The surface this nanobody covers on its target, a GNAT family acetyltransferase from Actinomycetes, takes in a helix near the N-terminus, a strand and the loop that follows it, a second helix, and a stretch near the C-terminus. In the starting design, CDR2 lies against the first helix and the loop, while the long CDR3 reaches across much of the rest. Nothing here has been measured: the structures and the outcomes are all computed.

Target sequence: MTKYTLRPLEAADQPKIAQLLTESWGSPRVVIGHGRVMDAAALPGLVASQDGEIVGLLTYYVDGKTAELVTLNAYVAEGGIGTAMLEAMKSIVKELGCERIILMTTNDNTDAIRFYQRRGFHMRELRAGAIEAARAMKPEIPLTGKHGIPIRDELEFELLL

Starting nanobody: QVQLQESGGGLVQAGGSLRLSCAASGNIFGINTVGWYRQAPGKERELVASIYGSSIKYYADSVKGRFTISRDNAKNTVYLQMNSLKPEDTAVYYCAAAQGWGSFPFVYSEDYYEYWGQGTQVTVSS

Predicted complex (target, then binder):
């Protein structure tokens, strides 16, 4: 039995989402395809809700036939939230005519790398040093990330729909 | 380097209350998720409660309604208020924390938490 429900992001969610994205990324602004910076509230997405509280967040950006998964966070230890939101995103963007989903993660985030690969994503590109370079524009990016690993590189993954 | 220190454990009679504290020190930049785990003798360590940021809270079914997690960012401290304690709550309680920057598509295993305290004993007598 699921203990949460999925719903689309709504305008009323924007203050809470800005807070959550700032906690996740150090800024309410997010970077999408080709280095474009956007306000987090400008993106479509999904929330997982439990007892009236946001417990998961997915945001995405559609450009032609490609959807970029921008944020996927499961905030509580309720099993399957990330997978459920990803599956819902697949259905939404396929109906919009997308042929693939891409995402970027960083070299330190080995848990996310495992999560996506087990769900059919394939690594497309390693951009060595890209996060070190990006820190000039976003100094809030920490030097050391998950598992004590220096955050240096960007990894791009792809899922064909 | 992040260091976590638990305090507030002890011996209490069934029905009583305790408040555990988890104080963080060191390079705490980006630590946004804190969890309380417990381990009873001969059992696996289990997640009891967690807090992401200042507001998103999770409780295991066995403690929901009796335990409350909270966070005081000015003191870099997370609390676990444990009310209506039962002998079954007897365990070593551990504070654990995770780096919050980046994506985290799941929060449900010990491997998610990078930093751990040394534990504080809670003993609930009948």
């Amino acid at each position: 039995m699921t203990k949460y429900t999925l719903r689309p992001l709504e305008a009323a969610d924007q203050p809470k989402i800005a807070q959550l994205l700032t906690e996740s990324w150090g800024s309410p602004r997010v970077v999408i395809g080709h280095g474009r910076v956007m306000d987090a509230a400008a993106l479509p997405g999904l929330v997982a809700s439990q007892d009236g509280e946001i417990v998961g967040l997915l945001t995405y950006y559609v450009d032609g036939k490609t959807a970029e998964l921008v944020t996927l966070n499961a905030y509580v230890a309720e099993g399957g939230i990330g997978t459920a939101m990803l599956e819902a995103m697949k259905s939404i963007v396929k109906e919009l005519g997308c042929e693939r989903i891409i995402l970027m993660t960083t070299n330190d985030n080995t848990d996310a790398i495992r999560f996506y690969q087990r769900r059919g994503f394939h690594m497309r590109e390693l951009r060595a040093g890209a996060i070190e370079a990006a820190r000039a524009m976003k100094p809030e990016i920490p030097l050391t990330g998950k598992h004590g690993i220096p955050i240096r590189d960007e990894l791009e993954f792809e899922l064909l729909l | 380097q992040v260091q976590l220190q638990e305090s507030g454990g002890g011996l209490v009679q069934a029905g009583g209350s305790l408040r555990l504290s988890c104080a963080a020190s060191g390079n705490i930049f980006g630590i946004n998720t804190v969890g309380w785990y417990r381990q009873a003798p001969g059992k696996e360590r289990e997640l009891v409660a967690s807090i992401y940021g200042s507001s998103i809270k999770y409780y295991a079914d066995s403690v929901k309604g009796r335990f409350t997690i909270s966070r005081d960012n000015a003191k870099n401290t997370v609390y676990l208020q444990m009310n209506s304690l039962k002998p079954e709550d007897t365990a070593v309680y551990y504070c654990a924390a995770a780096q919050g920057w980046g994506s985290f598509p799941f929060v449900y295993s010990e491997d998610y938490y990078e930093y751990w305290g040394q534990g504080t004993q809670v003993t609930v007598s009948s």

Residues are numbered sequentially along each chain, not by an antibody scheme. Each variant is made from the running best and compared with it.

## Y52R

What happens when Y52R puts an arginine in place of a CDR2 tyrosine?

Result: Computed binding goes down sharply. Y52 rests against the target's L20, E23 and Y75 and hydrogen-bonds to S24. The arginine variant cannot be placed reliably, so its contacts are unknown, but a flexible, charged chain is probably a poor substitute for a ring on this partly hydrophobic patch.

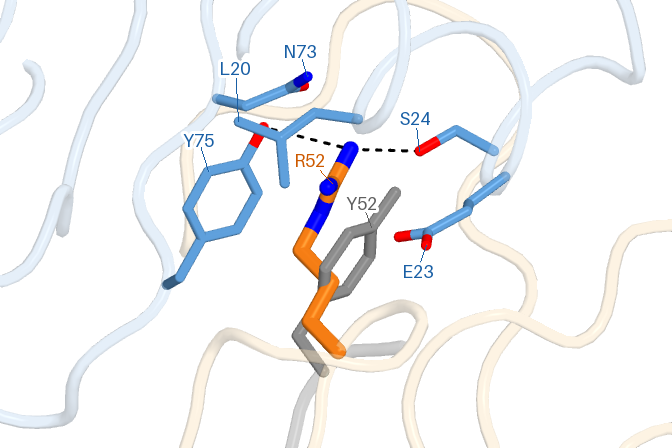
Y52R near target L20, E23, S24 and Y75, with the old side chain in gray, the new one in orange and target residues in blue. Throughout, dashed lines are the polar contacts of just the one model drawn; the text goes by what most predictions agree on, which may be fewer bonds.

## F106S

How does the design respond when F106S swaps a CDR3 phenylalanine for serine?

Result: The variant ranks better and becomes the running best. F106 lies against the target's D111 and F115, and serine keeps only the F115 contact. Elsewhere, binder V107 gains contact with target V76, while binder W101 loses its hydrogen bond to the backbone of target W25. Removing the ring may give CDR3 room to settle differently.

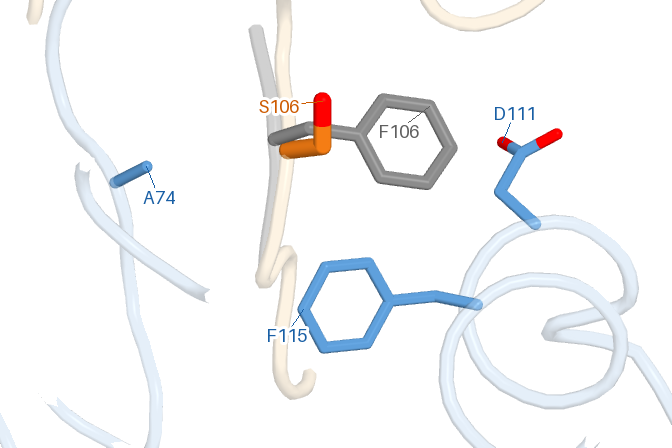
F106S beside target A74, D111 and F115.

## Y58W/P105T

What comes of Y58W/P105T, which enlarges a CDR2 ring and replaces a CDR3 proline with threonine?

Result: The pair is predicted to boost binding, and both mutations join F106S in the running best. W58 keeps the tyrosine's contacts with target V76 and A77 and adds a hydrogen bond to E78. Where P105 sits against target L72, A112 and F115, T105 forms backbone-to-backbone hydrogen bonds with L72 and A74 and also bonds to N73.

Binder S103 gains bonds to the backbones of target L72 and M104, and binder S54 to target Q19, although some contacts disappear, including a salt bridge from binder K64 to target D51. Unlike proline, threonine has a backbone NH, which plausibly helps CDR3 pair with the target strand. Since the mutations arrive together, neither can take the credit alone.

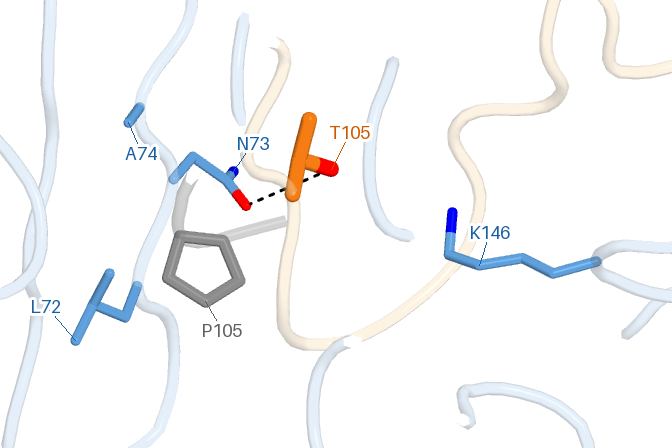
P105T near target L72, N73 and A74, with the old binder laid onto the new pose.

## S106L

Position 106 now holds serine, so what does the larger, hydrophobic side chain of S106L do?

Result: This mutation is expected to reduce affinity. S106 only grazes target A74, whereas leucine reaches F115. However, binder S103 and F104 lose their hydrogen bonds to target M104 and N109, respectively. With serine outranking both phenylalanine and leucine, bulk here seems to disturb the surrounding loop.

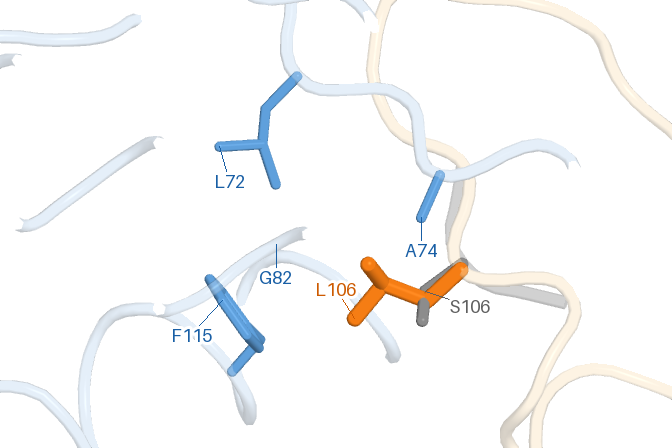
S106L among target L72, A74 and F115.

## Q99Y

Does an aromatic ring early in CDR3, introduced by Q99Y, make a difference?

Result: Computed binding stays about level, and Q99 is kept. Glutamine touches target G145 and hydrogen-bonds to its backbone, while its own backbone bonds to K146. Tyrosine lies along G145 and K146 and bonds to the T144 backbone instead, apparently an even trade.

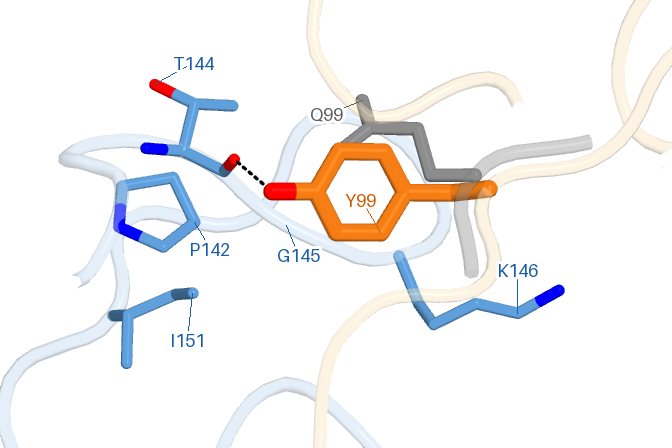
Q99Y alongside target T144, G145 and K146.

## W101Y

What follows when W101Y exchanges one aromatic residue for another in CDR3?

Result: The variant ranks worse. Tryptophan nestles among the target's W25, T106, I141, P142 and I151 and hydrogen-bonds to the W25 backbone. Tyrosine reaches only W25 and P142 and loses that bond. The smaller ring probably leaves this largely hydrophobic pocket underfilled.

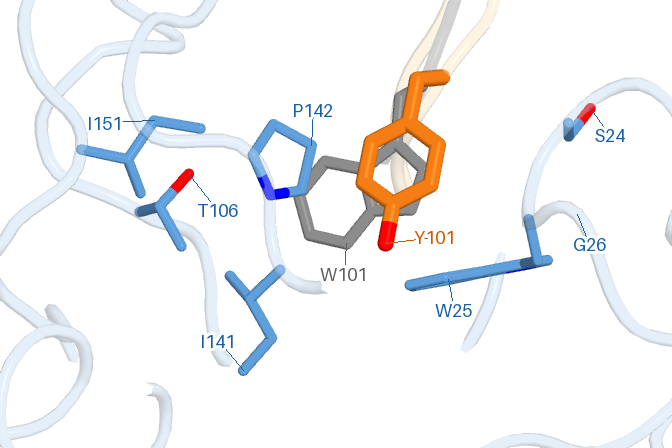
W101Y with target W25, T106, I141, P142 and I151.

## G53K

How does G53K fare, placing a CDR2 lysine near the target's acidic E23?

Result: It is predicted to diminish binding greatly. Glycine hardly meets E23, and lysine lies against it without forming a salt bridge. Meanwhile, binder Y52 loses its contact with target L20 and its bond to S24, and binder S54 lets go of target Q19. Glycine may provide the space or backbone shape that keeps these neighbours in position.

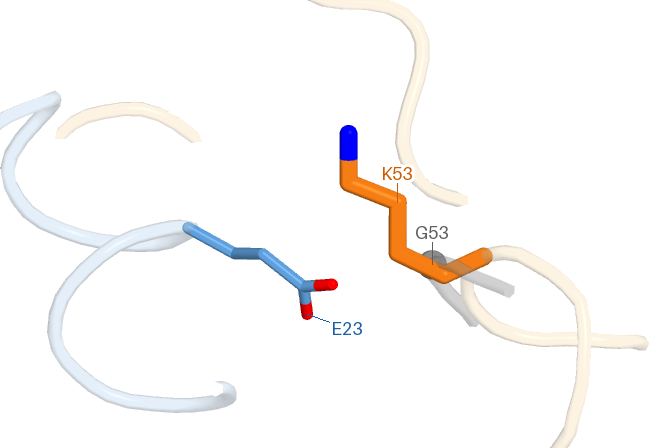
G53K next to target E23.

## S103R/Y108Q

What is the effect of S103R/Y108Q, which adds a charge at one CDR3 position and removes a ring at another?

Result: The variant ranks about the same, and neither mutation is carried forward. R103 keeps serine's contact with target W25 and its backbone pairing with L72, and replaces the M104 bond with a salt bridge to E68 and a bond to the V31 backbone. Y108 covers target A77, E78 and G79, whereas glutamine only brushes A77. A gain may be cancelling a loss, but neither mutation is tested alone.

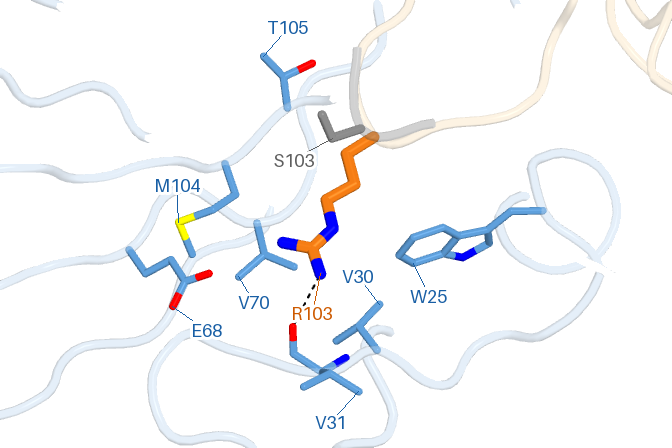
S103R with target W25, V31, E68 and M104.

## S54T

Does the methyl group that S54T adds to CDR2 matter?

Result: Expected affinity is essentially unchanged, so serine stays. S54 hydrogen-bonds to target Q19, while threonine makes only glancing contact with Q19 and E23. That bond seems to contribute little, perhaps because water can readily replace it.

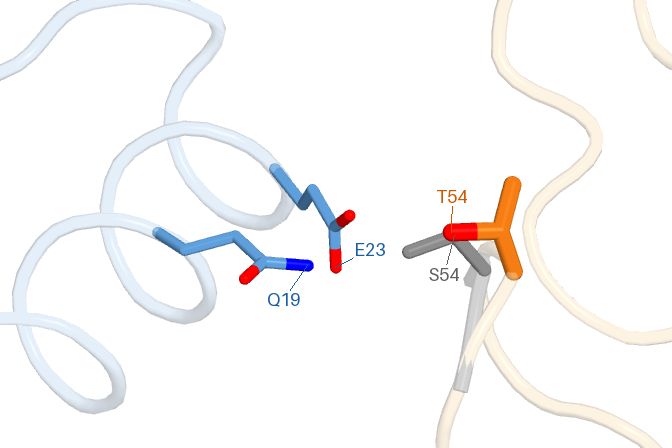
S54T near target Q19 and E23.

## Y52F

What if Y52F keeps the CDR2 ring and removes just its hydroxyl?

Result: Computed binding goes down. Phenylalanine still lies against target L20 and Y75 but cannot make tyrosine's hydrogen bond to S24. Taken with the larger drop for arginine, this suggests that both the ring and its polar tip contribute.

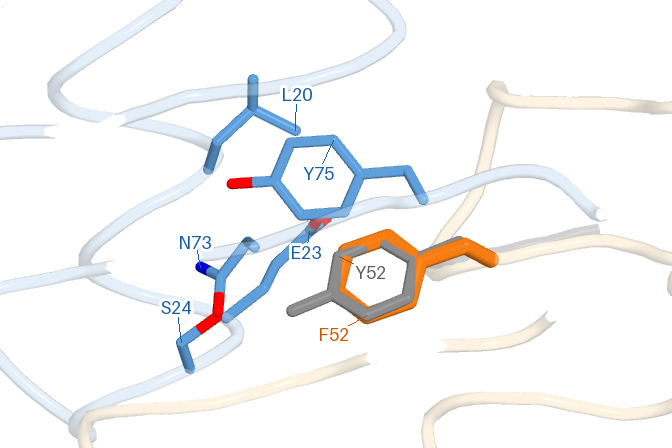
Y52F beside target L20, S24 and Y75.

## G100A/S103Y

How does CDR3 respond to G100A/S103Y, which enlarges two small residues?

Result: Together they are expected to reduce affinity. Position 100 only skims the target as either glycine or alanine. Y103 keeps the backbone pairing with target L72, reaches L21, V30 and T71, and bonds to the R29 backbone, but gives up serine's contacts with W25 and M104. Binder Y52 and Q99 also lose touch with target L20 and G145, respectively. Fitting the ring may shift the binder, though the alanine could share responsibility.

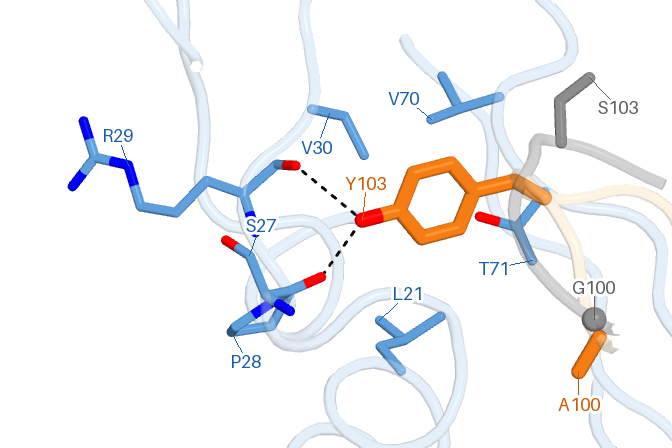
S103Y, from G100A/S103Y, with target L21, R29, V30 and T71.

## G102Y

What does G102Y do by placing a tyrosine directly after binder W101?

Result: The design ranks worse than the running best. Glycine pairs its backbone with that of target S24. Tyrosine loses this bond and instead engages target D108, N109 and K146. On either side, binder W101 loses its packing against target W25, and binder S103 its bond to target M104. The new contacts apparently do not repay the disturbance to the loop.

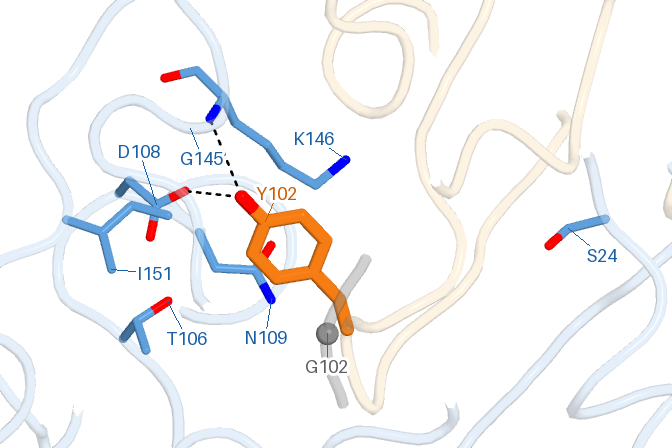
G102Y among target S24, D108, N109 and K146.

## Q99D

With target K146 close by, what comes of the negative charge introduced by Q99D?

Result: The mutation is predicted to diminish binding. Aspartate touches K146 and keeps the backbone hydrogen bond to it, but no salt bridge appears. Glutamine's contacts with target G145 vanish, and binder Y52 parts from target L20. Since tyrosine is tolerated here, aspartate may be too short to reach the target backbone, or its charge may be costly to shield from water.

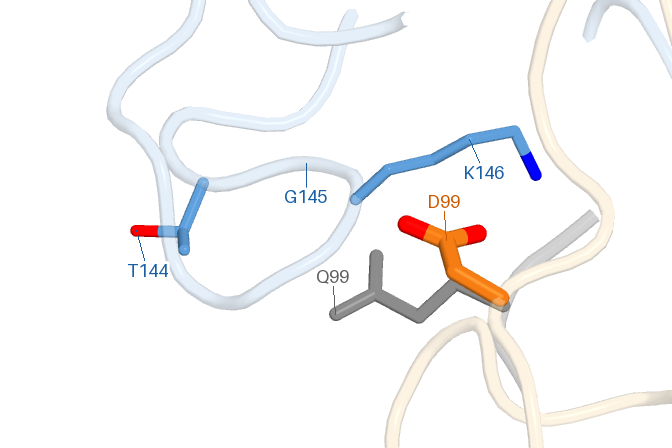
Q99D beside target T144, G145 and K146.

## S103T

How does the chemically conservative CDR3 mutation S103T compare?

Result: Computed binding falls. Threonine preserves the backbone pairing with target L72 but loses serine's contact with W25 and its bond to the M104 backbone. A branch so close to the main chain may turn the hydroxyl away. Size alone is an unlikely explanation, because the arginine-containing variant, which retains the W25 contact, holds its rank.

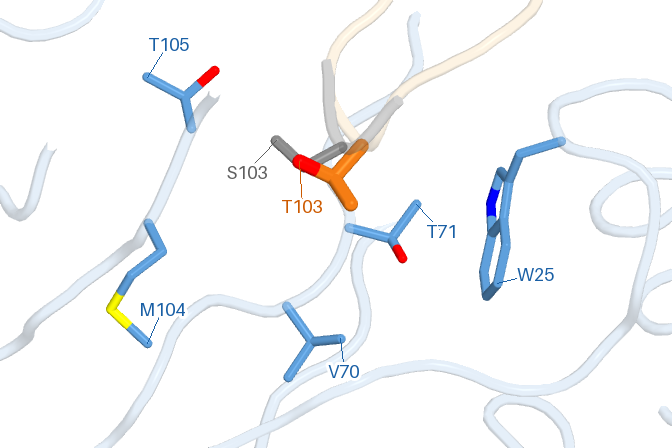
S103T with target W25, V70 and M104.

## G100T

What happens when G100T replaces the glycine just before binder W101 with threonine?

Result: This mutation is expected to enhance affinity, and it joins the running best. Both residues make only faint contact with target S24 and K146, so direct contacts do not explain the gain. Elsewhere, binder F29 picks up target P142 and binder Q99 settles against target K146, while binder D111 loses a salt bridge to target R114. Threonine may restrict the loop to a useful shape.

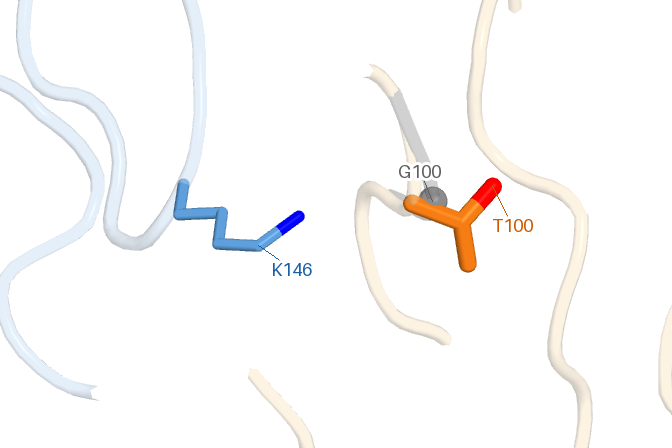
G100T near target K146.

## V107P

What is the effect of putting a proline into CDR3 with V107P?

Result: The variant ranks worse, and valine stays. V107 pairs its backbone with target A74 and lies against Y75, V76 and A77. Proline touches A74, Y75 and V76 but has no backbone NH to donate, a likely reason for the drop. Binder Y108 also loses contact with target A77, and binder S54 its bond to target Q19.

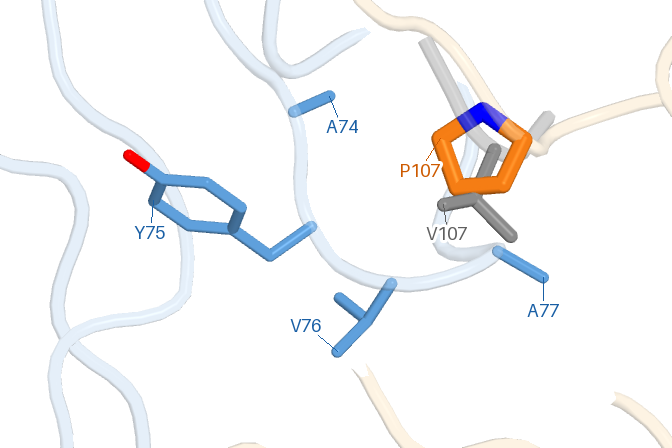
V107P along target A74, Y75, V76 and A77.

## The resulting design

The overall best is Y58W/G100T/P105T/F106S, which ranks far better than the starting nanobody and has a confidently predicted interface.

Final sequence: QVQLQESGGGLVQAGGSLRLSCAASGNIFGINTVGWYRQAPGKERELVASIYGSSIKWYADSVKGRFTISRDNAKNTVYLQMNSLKPEDTAVYYCAAAQTWGSFTSVYSEDYYEYWGQGTQVTVSS

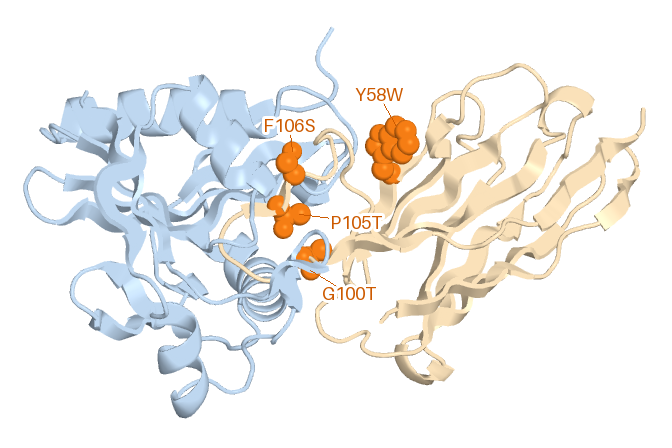
The whole final complex, with the target in pale blue, the binder in pale orange and the side chains that differ from the start as orange spheres.

## What this target wants

The predictions favor a CDR3 that pairs its backbone with the target strand from L72 to A74. Binder S103, T105 and V107 supply those bonds, and the better designs have no proline at 105 or 107. Around this pairing, large aromatic residues fill hydrophobic sites: binder W101 sits among target W25, I141, P142 and I151, where tyrosine does less well, and binder F104, never mutated here, lies against target L72, A112, F115 and Y116.

Between those anchors, the predictions prefer glycine at binder position 102 and serine at 103 and 106. Position 100 does better as threonine than as glycine, and 99 suits a neutral side chain long enough to hydrogen-bond to the target backbone, such as glutamine or tyrosine.

In CDR2, they favor tyrosine at 52 against target L20 and Y75, although its bond to S24 is not evident in the final model, and glycine at 53. Binder W58 covers target V76 and A77, with its benefit seen only together with T105. Position 54 accepts serine or threonine.

The changes to avoid are charges added merely near an opposite charge, as with lysine at 53 or aspartate at 99, and extra bulk at 102 or 106. On this surface, a side chain that gains contacts while its neighbours lose theirs tends to lower predicted binding.